Designing a nanobody against a DRTGG domain-containing protein

The surface covered by this nanobody was a patch of helices bordered by loops on a DRTGG domain-containing protein from Clostridia. The helices offered hydrophobic side chains next to polar ones, while the loops were largely polar or charged. All structures and changes in binding described here were computed by a model that assessed predicted interfaces, and none was measured.

Target sequence: MTVQTLIDSGLFKVQVPGGTSREISKVFCCDLLSIAMSKAPENGAWVTVMGNKNTLAVASLADISCIILAEGIQFQEEELACARSEQIAVFTTELSIFDAGLKIQELLS

Starting nanobody: QLQLVESGGGLVQAGGSMRLSCAASRNDGIHSMGWHRQAPGKQRELVAKIRDTRTYYADSVKGRFTISRDNTKNTVYLQMNSLKVEDTAVYYCAALLPFELEYYWGQGTQVTVSS

Folding the sequences together gives this model.
Amino acid sequence: MTVQTLIDSGLFKVQVPGGTSREISKVFCCDLLSIAMSKAPENGAWVTVMGNKNTLAVASLADISCIILAEGIQFQEEELACARSEQIAVFTTELSIFDAGLKIQELLS
Amino acid sequence: QLQLVESGGGLVQAGGSMRLSCAASRNDGIHSMGWHRQAPGKQRELVAKIRDTRTYYADSVKGRFTISRDNTKNTVYLQMNSLKVEDTAVYYCAALLPFELEYYWGQGTQVTVSS
Repeated sequence: MTVQTLIDSGLFKVQVPGGTSREISKVFCCDLLSIAMSKAPENGAWVTVMGNKNTLAVASLADISCIILAEGIQFQEEELACARSEQIAVFTTELSIFDAGLKIQELLS
Repeated sequence: QLQLVESGGGLVQAGGSMRLSCAASRNDGIHSMGWHRQAPGKQRELVAKIRDTRTYYADSVKGRFTISRDNTKNTVYLQMNSLKVEDTAVYYCAALLPFELEYYWGQGTQVTVSS
């Protein structure tokens, strides 16, 4: 599926649409930057509560297609500007990391 | 300190081609290099990036632009074909260093596409 598919699903609120044609092949749930740097999958949907600029840097390094901020976390304008520049989609949800990850996994099935 | 030097910009007619180069001052520690552009009055946007053998292109340039890397020269190239007036912008080379999680930027090179 693509980022556009996730937007169209209505599962999450869109903060930044990003590169809407980018592929999503896997969900990845992680709240530790060092692990994400080594293990985040390319074309991944990254579910996390880390709402800071380092999340965007790691997403760019790992070729992450989109970030889903769980637990009501939101990026501020500095992070949103970076996401727009890098064409990384950003979604927000009140769901837990696990529940958000499960929704994405069901959509990938 | 990492320094990035862009070259190859200038004036080109619509439909034409241009190649940009970005030389990095050192070879080690650079995992991702790419090009961003900023048109007048717009936010800077990613155009293309390369990490190892993997490439990414913005939808607006897919099929027209090609990024490549020569690791022996610490240089990244952007071949721009079928240029449009909308491609007019300052093009910035960027490198991302994983241990610092910081972007390093060149000074930019102007590309102007005339109709």

Residues are numbered sequentially along each chain, without an antibody numbering scheme. At the start, the binder's CDR3 lay against target Met37, Asn54, Ala57, Val58, Ser60, Leu61 and Glu86. CDR2 reached the charged target loop residues Arg22, Glu42 and Asp63, and the framework formed hydrogen bonds along the target stretch from Ala81 to Gln87. Each variant was compared with the parent sequence, meaning the best design up to that point.

1. R51V/L96F was predicted to diminish binding. In CDR2, Arg51 had made a salt bridge with target Asp63 and a hydrogen bond to the backbone of target Leu61, while Leu96 in CDR3 had rested against target Ser60 and Leu61. A valine side chain can make neither polar contact, and phenylalanine needs more room than leucine. The variant could not be placed reliably, so either change may have been responsible.

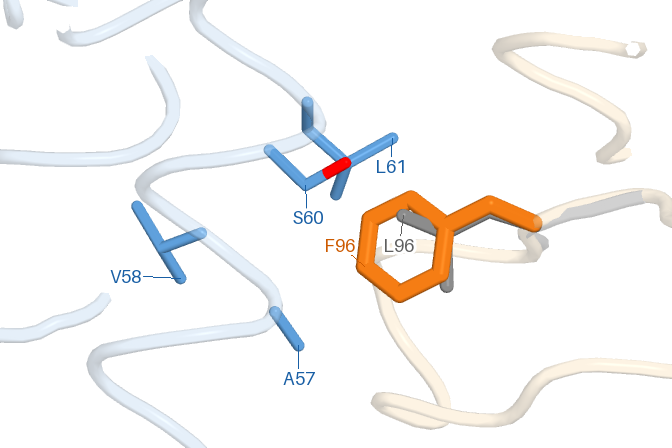
L96F, with the variant laid onto the earlier design's pose, showing the old side chain in gray, the new one in orange and target Ala57, Val58, Ser60 and Leu61 in blue. These views use one predicted model apiece and draw its polar contacts as dashes; some don't hold up in repeat predictions, and the text doesn't count them.

2. With Y56D/L101F, the modelled interaction got weaker. Tyr56 in CDR2 had leaned on target Arg22 and hydrogen-bonded to Gln87, and Leu101 in CDR3 had nestled among target Met37, Asn54, Ala57 and Val58. The new arrangement was uncertain. Aspartate may have offered too little packing surface, or the rigid phenylalanine ring may have fitted poorly.

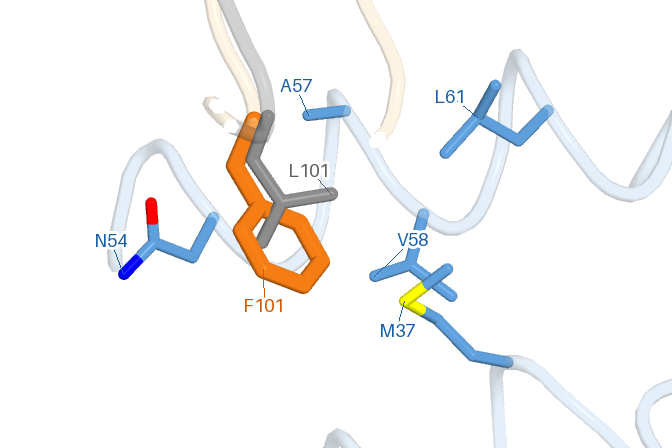
L101F beside target Met37, Asn54, Ala57, Val58 and Leu61.

3. K49T/Y103H made the nanobody less likely to bind, by the model. Lys49 in CDR2 had paired with target Asp63 and bonded to the Ser60 backbone, while Tyr103 in CDR3 had hydrogen-bonded to target Ser60 and Glu86. Both replacements were shorter and perhaps could not reach these partners, although no dependable structure emerged to confirm this.

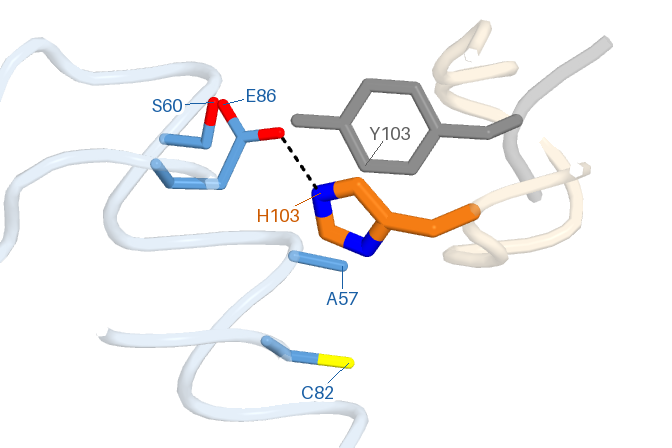
Y103H with target Ala57, Ser60, Cys82 and Glu86.

4. The single mutation Y103P weakened the modelled interaction. Proline lacks both the hydroxyl and the ring with which binder Tyr103 could bridge target Ser60 and Glu86 and lie against the latter. It also restricts the backbone. Either effect was a plausible cause, but the variant's position on the target remained unresolved.

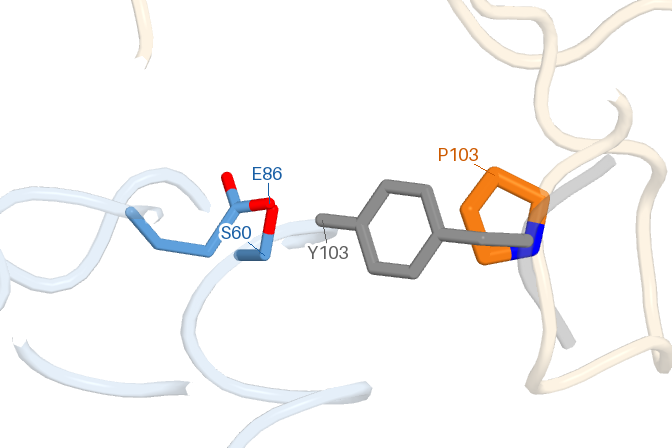
Y103P next to target Ser60 and Glu86.

5. P98E, in CDR3, was predicted to diminish binding. Binder Pro98 had sat against target Leu61. Glutamate may have been unfavorable beside that hydrophobic side chain, or the loop may have loosened without its proline. The model gave no trustworthy placement from which to judge.

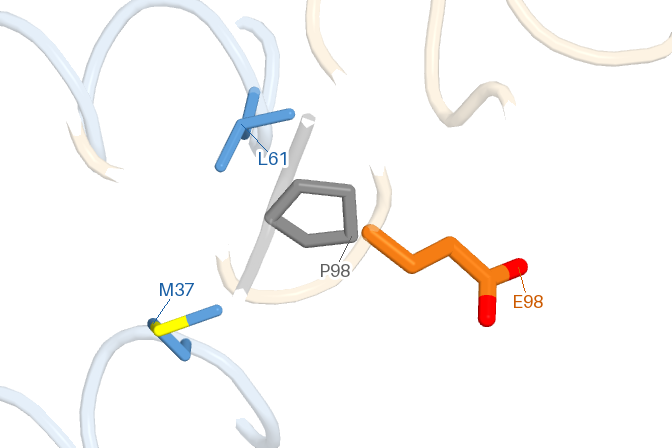
P98E, overlaid on the earlier design's pose, near target Met37 and Leu61.

6. The K49Y/L101Y variant was less likely to bind, by the model. It removed the positive charge facing target Asp63 and put a large ring where leucine had fitted against target Met37 and its neighbors. Its geometry was also doubtful, so the two effects could not be separated. The starting design remained the parent sequence.

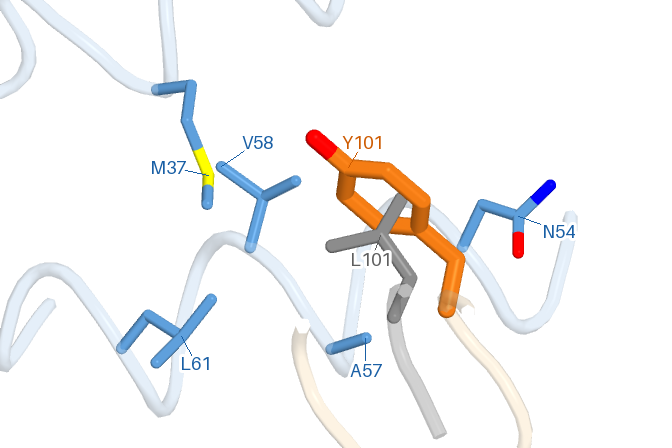
L101Y among target Met37, Asn54, Ala57, Val58 and Leu61.

7. S32A/R54S was predicted to boost binding. Position 32 in CDR1 had no consistent target contact before or after. In CDR2, Arg54 had packed against target Glu42 and formed a salt bridge with it, whereas Ser54 only grazed it. Binder Arg51 now formed a salt bridge with Glu42, which suggested that one arginine could serve this acidic patch. Neither mutation was tested alone, and both entered the parent sequence.

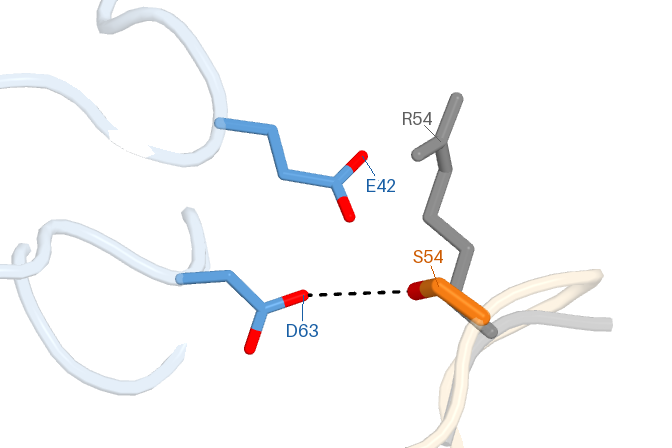
R54S beside target Glu42 and Asp63.

8. With Y56L, the modelled interaction got much stronger. Leucine kept the packing against target Arg22 but gave up tyrosine's hydrogen bond to Gln87. Elsewhere, binder Asp59 gained a hydrogen bond to the target Thr20 backbone. Binder Leu46 lost its backbone bond to target Gln87, and binder Pro98 and Leu101 lost their packing against target Leu61 and Val58, respectively. A compact aliphatic side chain may have let the binder settle better, although these contacts did not account for so large a gain. Y56L was carried forward.

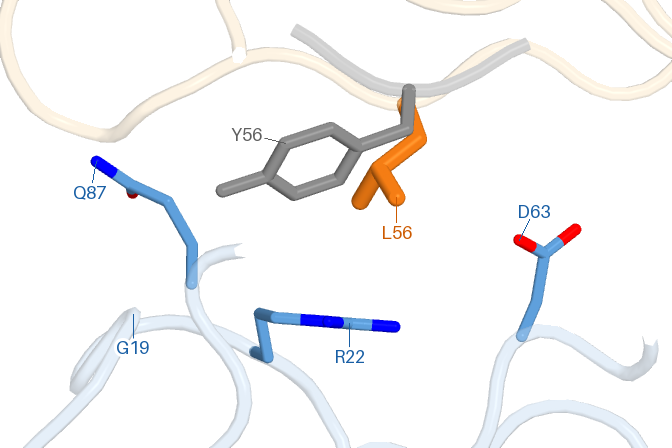
Y56L with target Gly19, Arg22, Asp63 and Gln87.

9. H31D/Y103W left the nanobody far less likely to bind, by the model. In the parent sequence, His31 of CDR1 lay against target Leu61 and hydrogen-bonded to its backbone, but aspartate hardly reached it. Trp103 retained only glancing contact with target Ser60 and Glu86, where tyrosine had bonded to both. Losing two attachment points together probably explained the large drop.

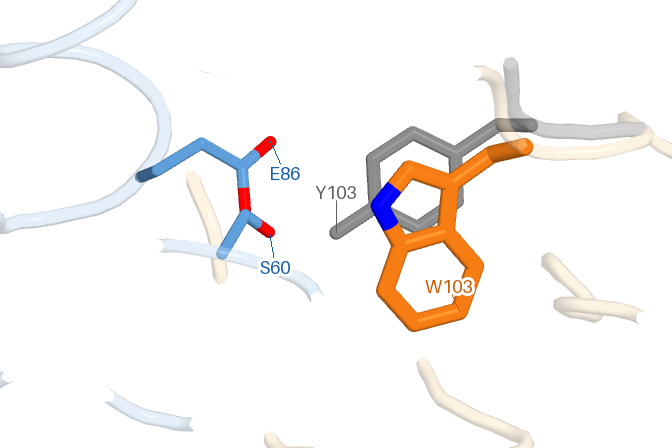
Y103W near target Ser60 and Glu86.

10. H31D/L56F was predicted to diminish binding sharply. Binder Asp31 still packed against target Leu61 but lacked the backbone hydrogen bond, perhaps because a carboxylate cannot donate one. Binder Phe56 stayed against target Arg22. With a ring back at this position, the Leu46 bond to target Gln87 and the Leu101 contact with target Val58 returned, and the Asp59 bond to target Thr20 disappeared. This partly reversed the rearrangement seen with Y56L, so both mutations may have contributed.

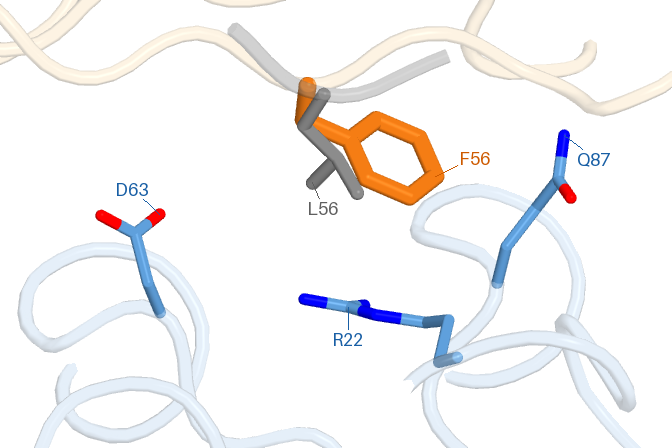
L56F alongside target Arg22, Asp63 and Gln87.

11. F99E/Y103W gave a weaker modelled interaction. Phe99 in CDR3 had just brushed target Met37, and glutamate found no lasting partner. This time Trp103 kept the hydrogen bonds to target Ser60 and Glu86, but the packing against Glu86 was lost, as was that of binder Leu101 against target Ala57. The larger ring may have disturbed the fit, though the added charge could also have mattered.

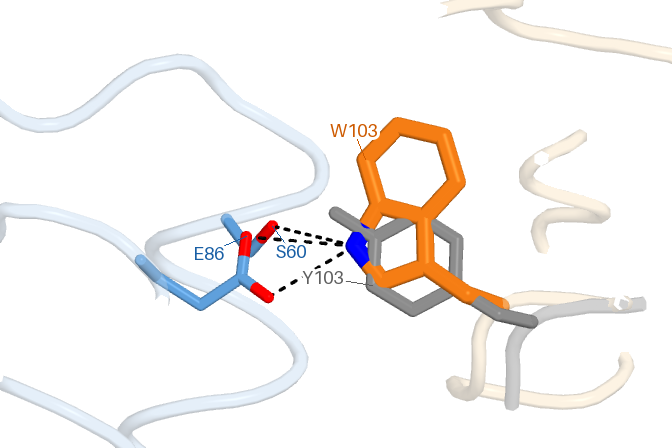
Y103W shown with target Ser60 and Glu86.

12. L96Q/F99G made the nanobody more likely to bind, by the model. Glutamine preserved leucine's contact with target Leu61 and added a hydrogen bond to Ser60, a sensible match for a spot where hydrophobic and polar groups meet. Gly99 made only faint contact with target Met37 and Leu61. Binder Arg51 gained a hydrogen bond to the target Ala62 backbone, while framework His36 lost one to target Glu86. The gain could not be assigned to either mutation, and both joined the parent sequence.

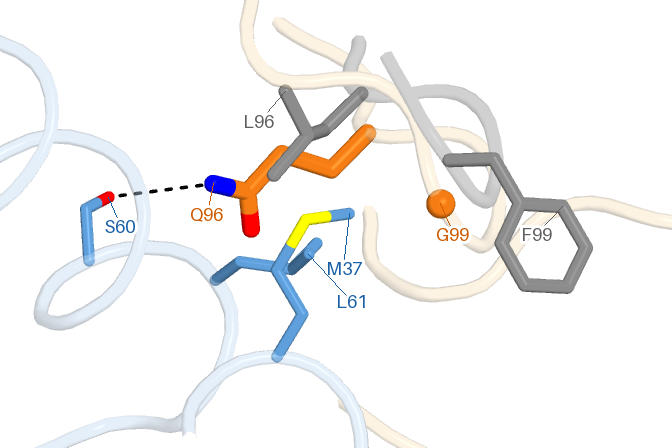
L96Q and F99G with target Met37, Ser60 and Leu61.

13. After L101D, the modelled interaction got weaker. Binder Leu101 had packed against target Met37, Asn54 and Ala57, whereas aspartate merely skimmed the last two. A short, charged side chain probably covered this largely nonpolar patch poorly and was costly to remove from water.

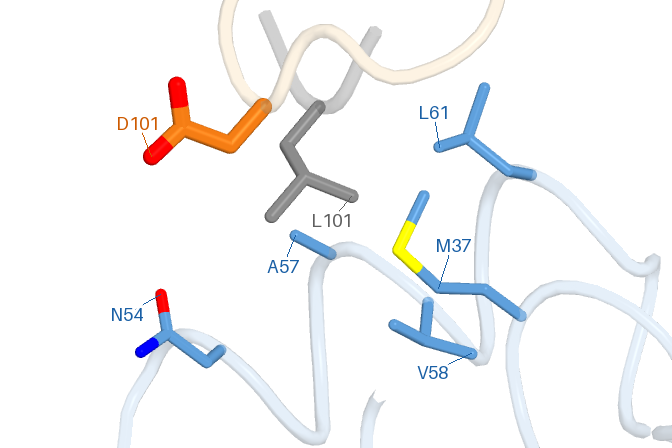
L101D facing target Met37, Asn54, Ala57, Val58 and Leu61.

14. G99L/L101M left predicted binding about the same. Binder Leu99 now rested on target Met37, and Met101 kept leucine's contacts while extending to target Leu33. Position 101 thus appeared to tolerate another flexible hydrophobic residue, but the extra packing brought no clear benefit, and the parent sequence was retained.

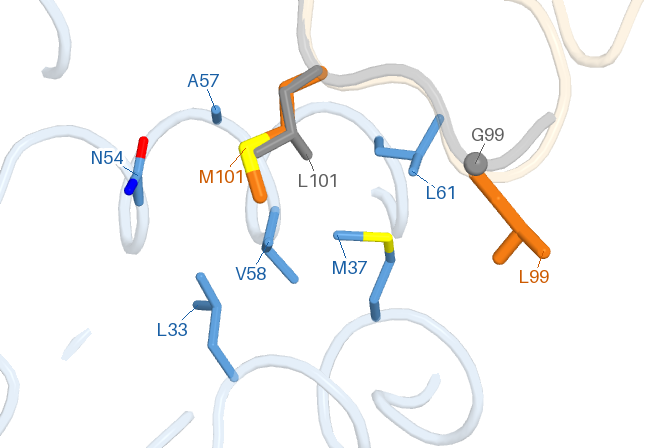
L101M and G99L among target Leu33, Met37, Asn54, Ala57, Val58 and Leu61.

15. H31Y/G99L was predicted to diminish binding. Binder Tyr31 lay against target Leu61 without histidine's hydrogen bond to the backbone, and binder Leu99 again met target Met37. As with aspartate at position 31, the missing bond was a plausible cause of the loss.

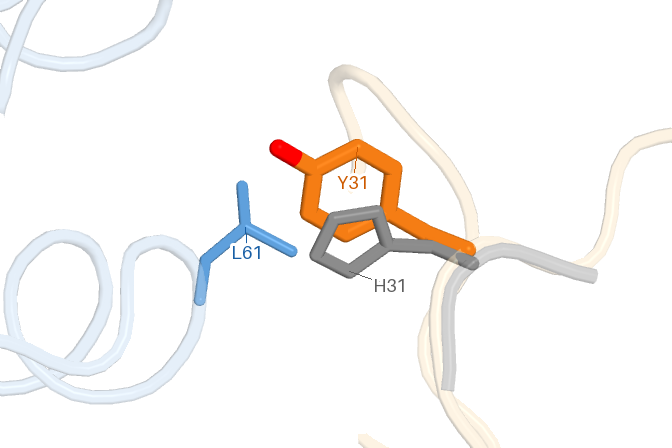
H31Y beside target Leu61.

16. With G99L alone, the modelled interaction was essentially unchanged. Leucine turned glycine's faint contact with target Met37 into packing, and binder Arg51 gained packing against target Asp63, but the mutation was not kept. Its neutrality pointed to H31Y as the source of the previous loss.

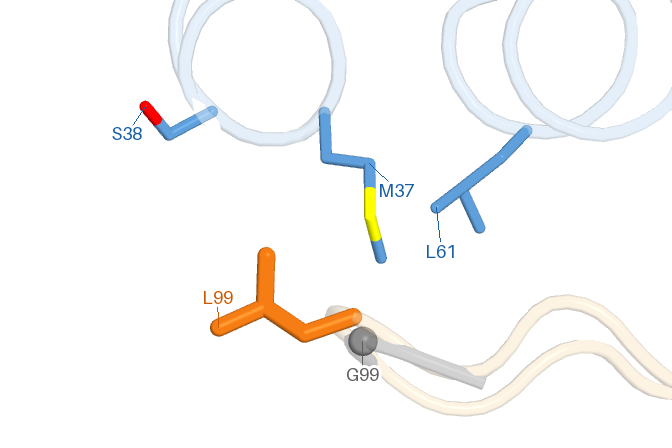
G99L near target Met37, Ser38 and Leu61.

The best design overall was variant 12, which carried S32A/R54S/Y56L/L96Q/F99G. By the model, it was far more likely to bind than the starting nanobody, and its interface was predicted with confidence.

Final nanobody: QLQLVESGGGLVQAGGSMRLSCAASRNDGIHAMGWHRQAPGKQRELVAKIRDTSTLYADSVKGRFTISRDNTKNTVYLQMNSLKVEDTAVYYCAAQLPGELEYYWGQGTQVTVSS

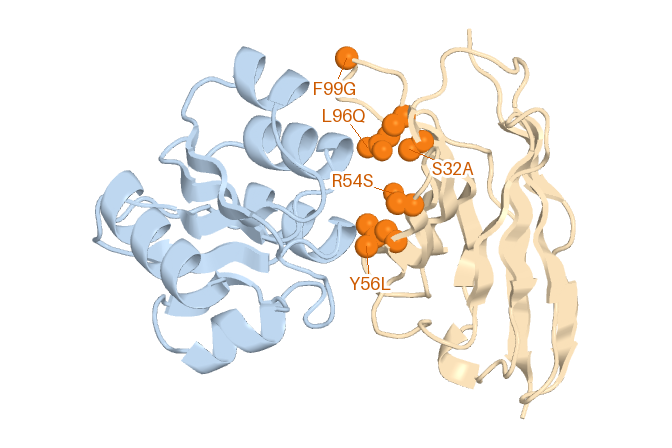
The whole final complex, with the target in pale blue, the binder in pale orange and the side chains that differ from the start as orange spheres.

The predictions favored a binder that surrounded target Ser60 through Asp63 with polar partners. Binder His31 bonded to the Leu61 backbone, Lys49 and Arg51 supplied positive charges for Asp63, Gln96 bonded to Ser60, and Tyr103 bridged Ser60 and Glu86. The framework held the edges, with Gln43, Arg44 and Leu46 along target Ala81 to Gln87, and Asp59 and Lys62 at the loop around target Ser21.

For packing, the model favored leucine at binder position 56, against target Arg22, and leucine or methionine at 101, against the Met37 patch. Small residues sufficed at 32, 54 and 99. The clearest things to avoid were charge on the hydrophobic surface, as in P98E and L101D, proline at 103 and tyrosine at 31 or 56. Paired mutations also argued, less directly, against aspartate at 31, aspartate or phenylalanine at 56, aromatic rings at 96 or 101, other rings in place of Tyr103, and removing the positive charge at 49 or 51.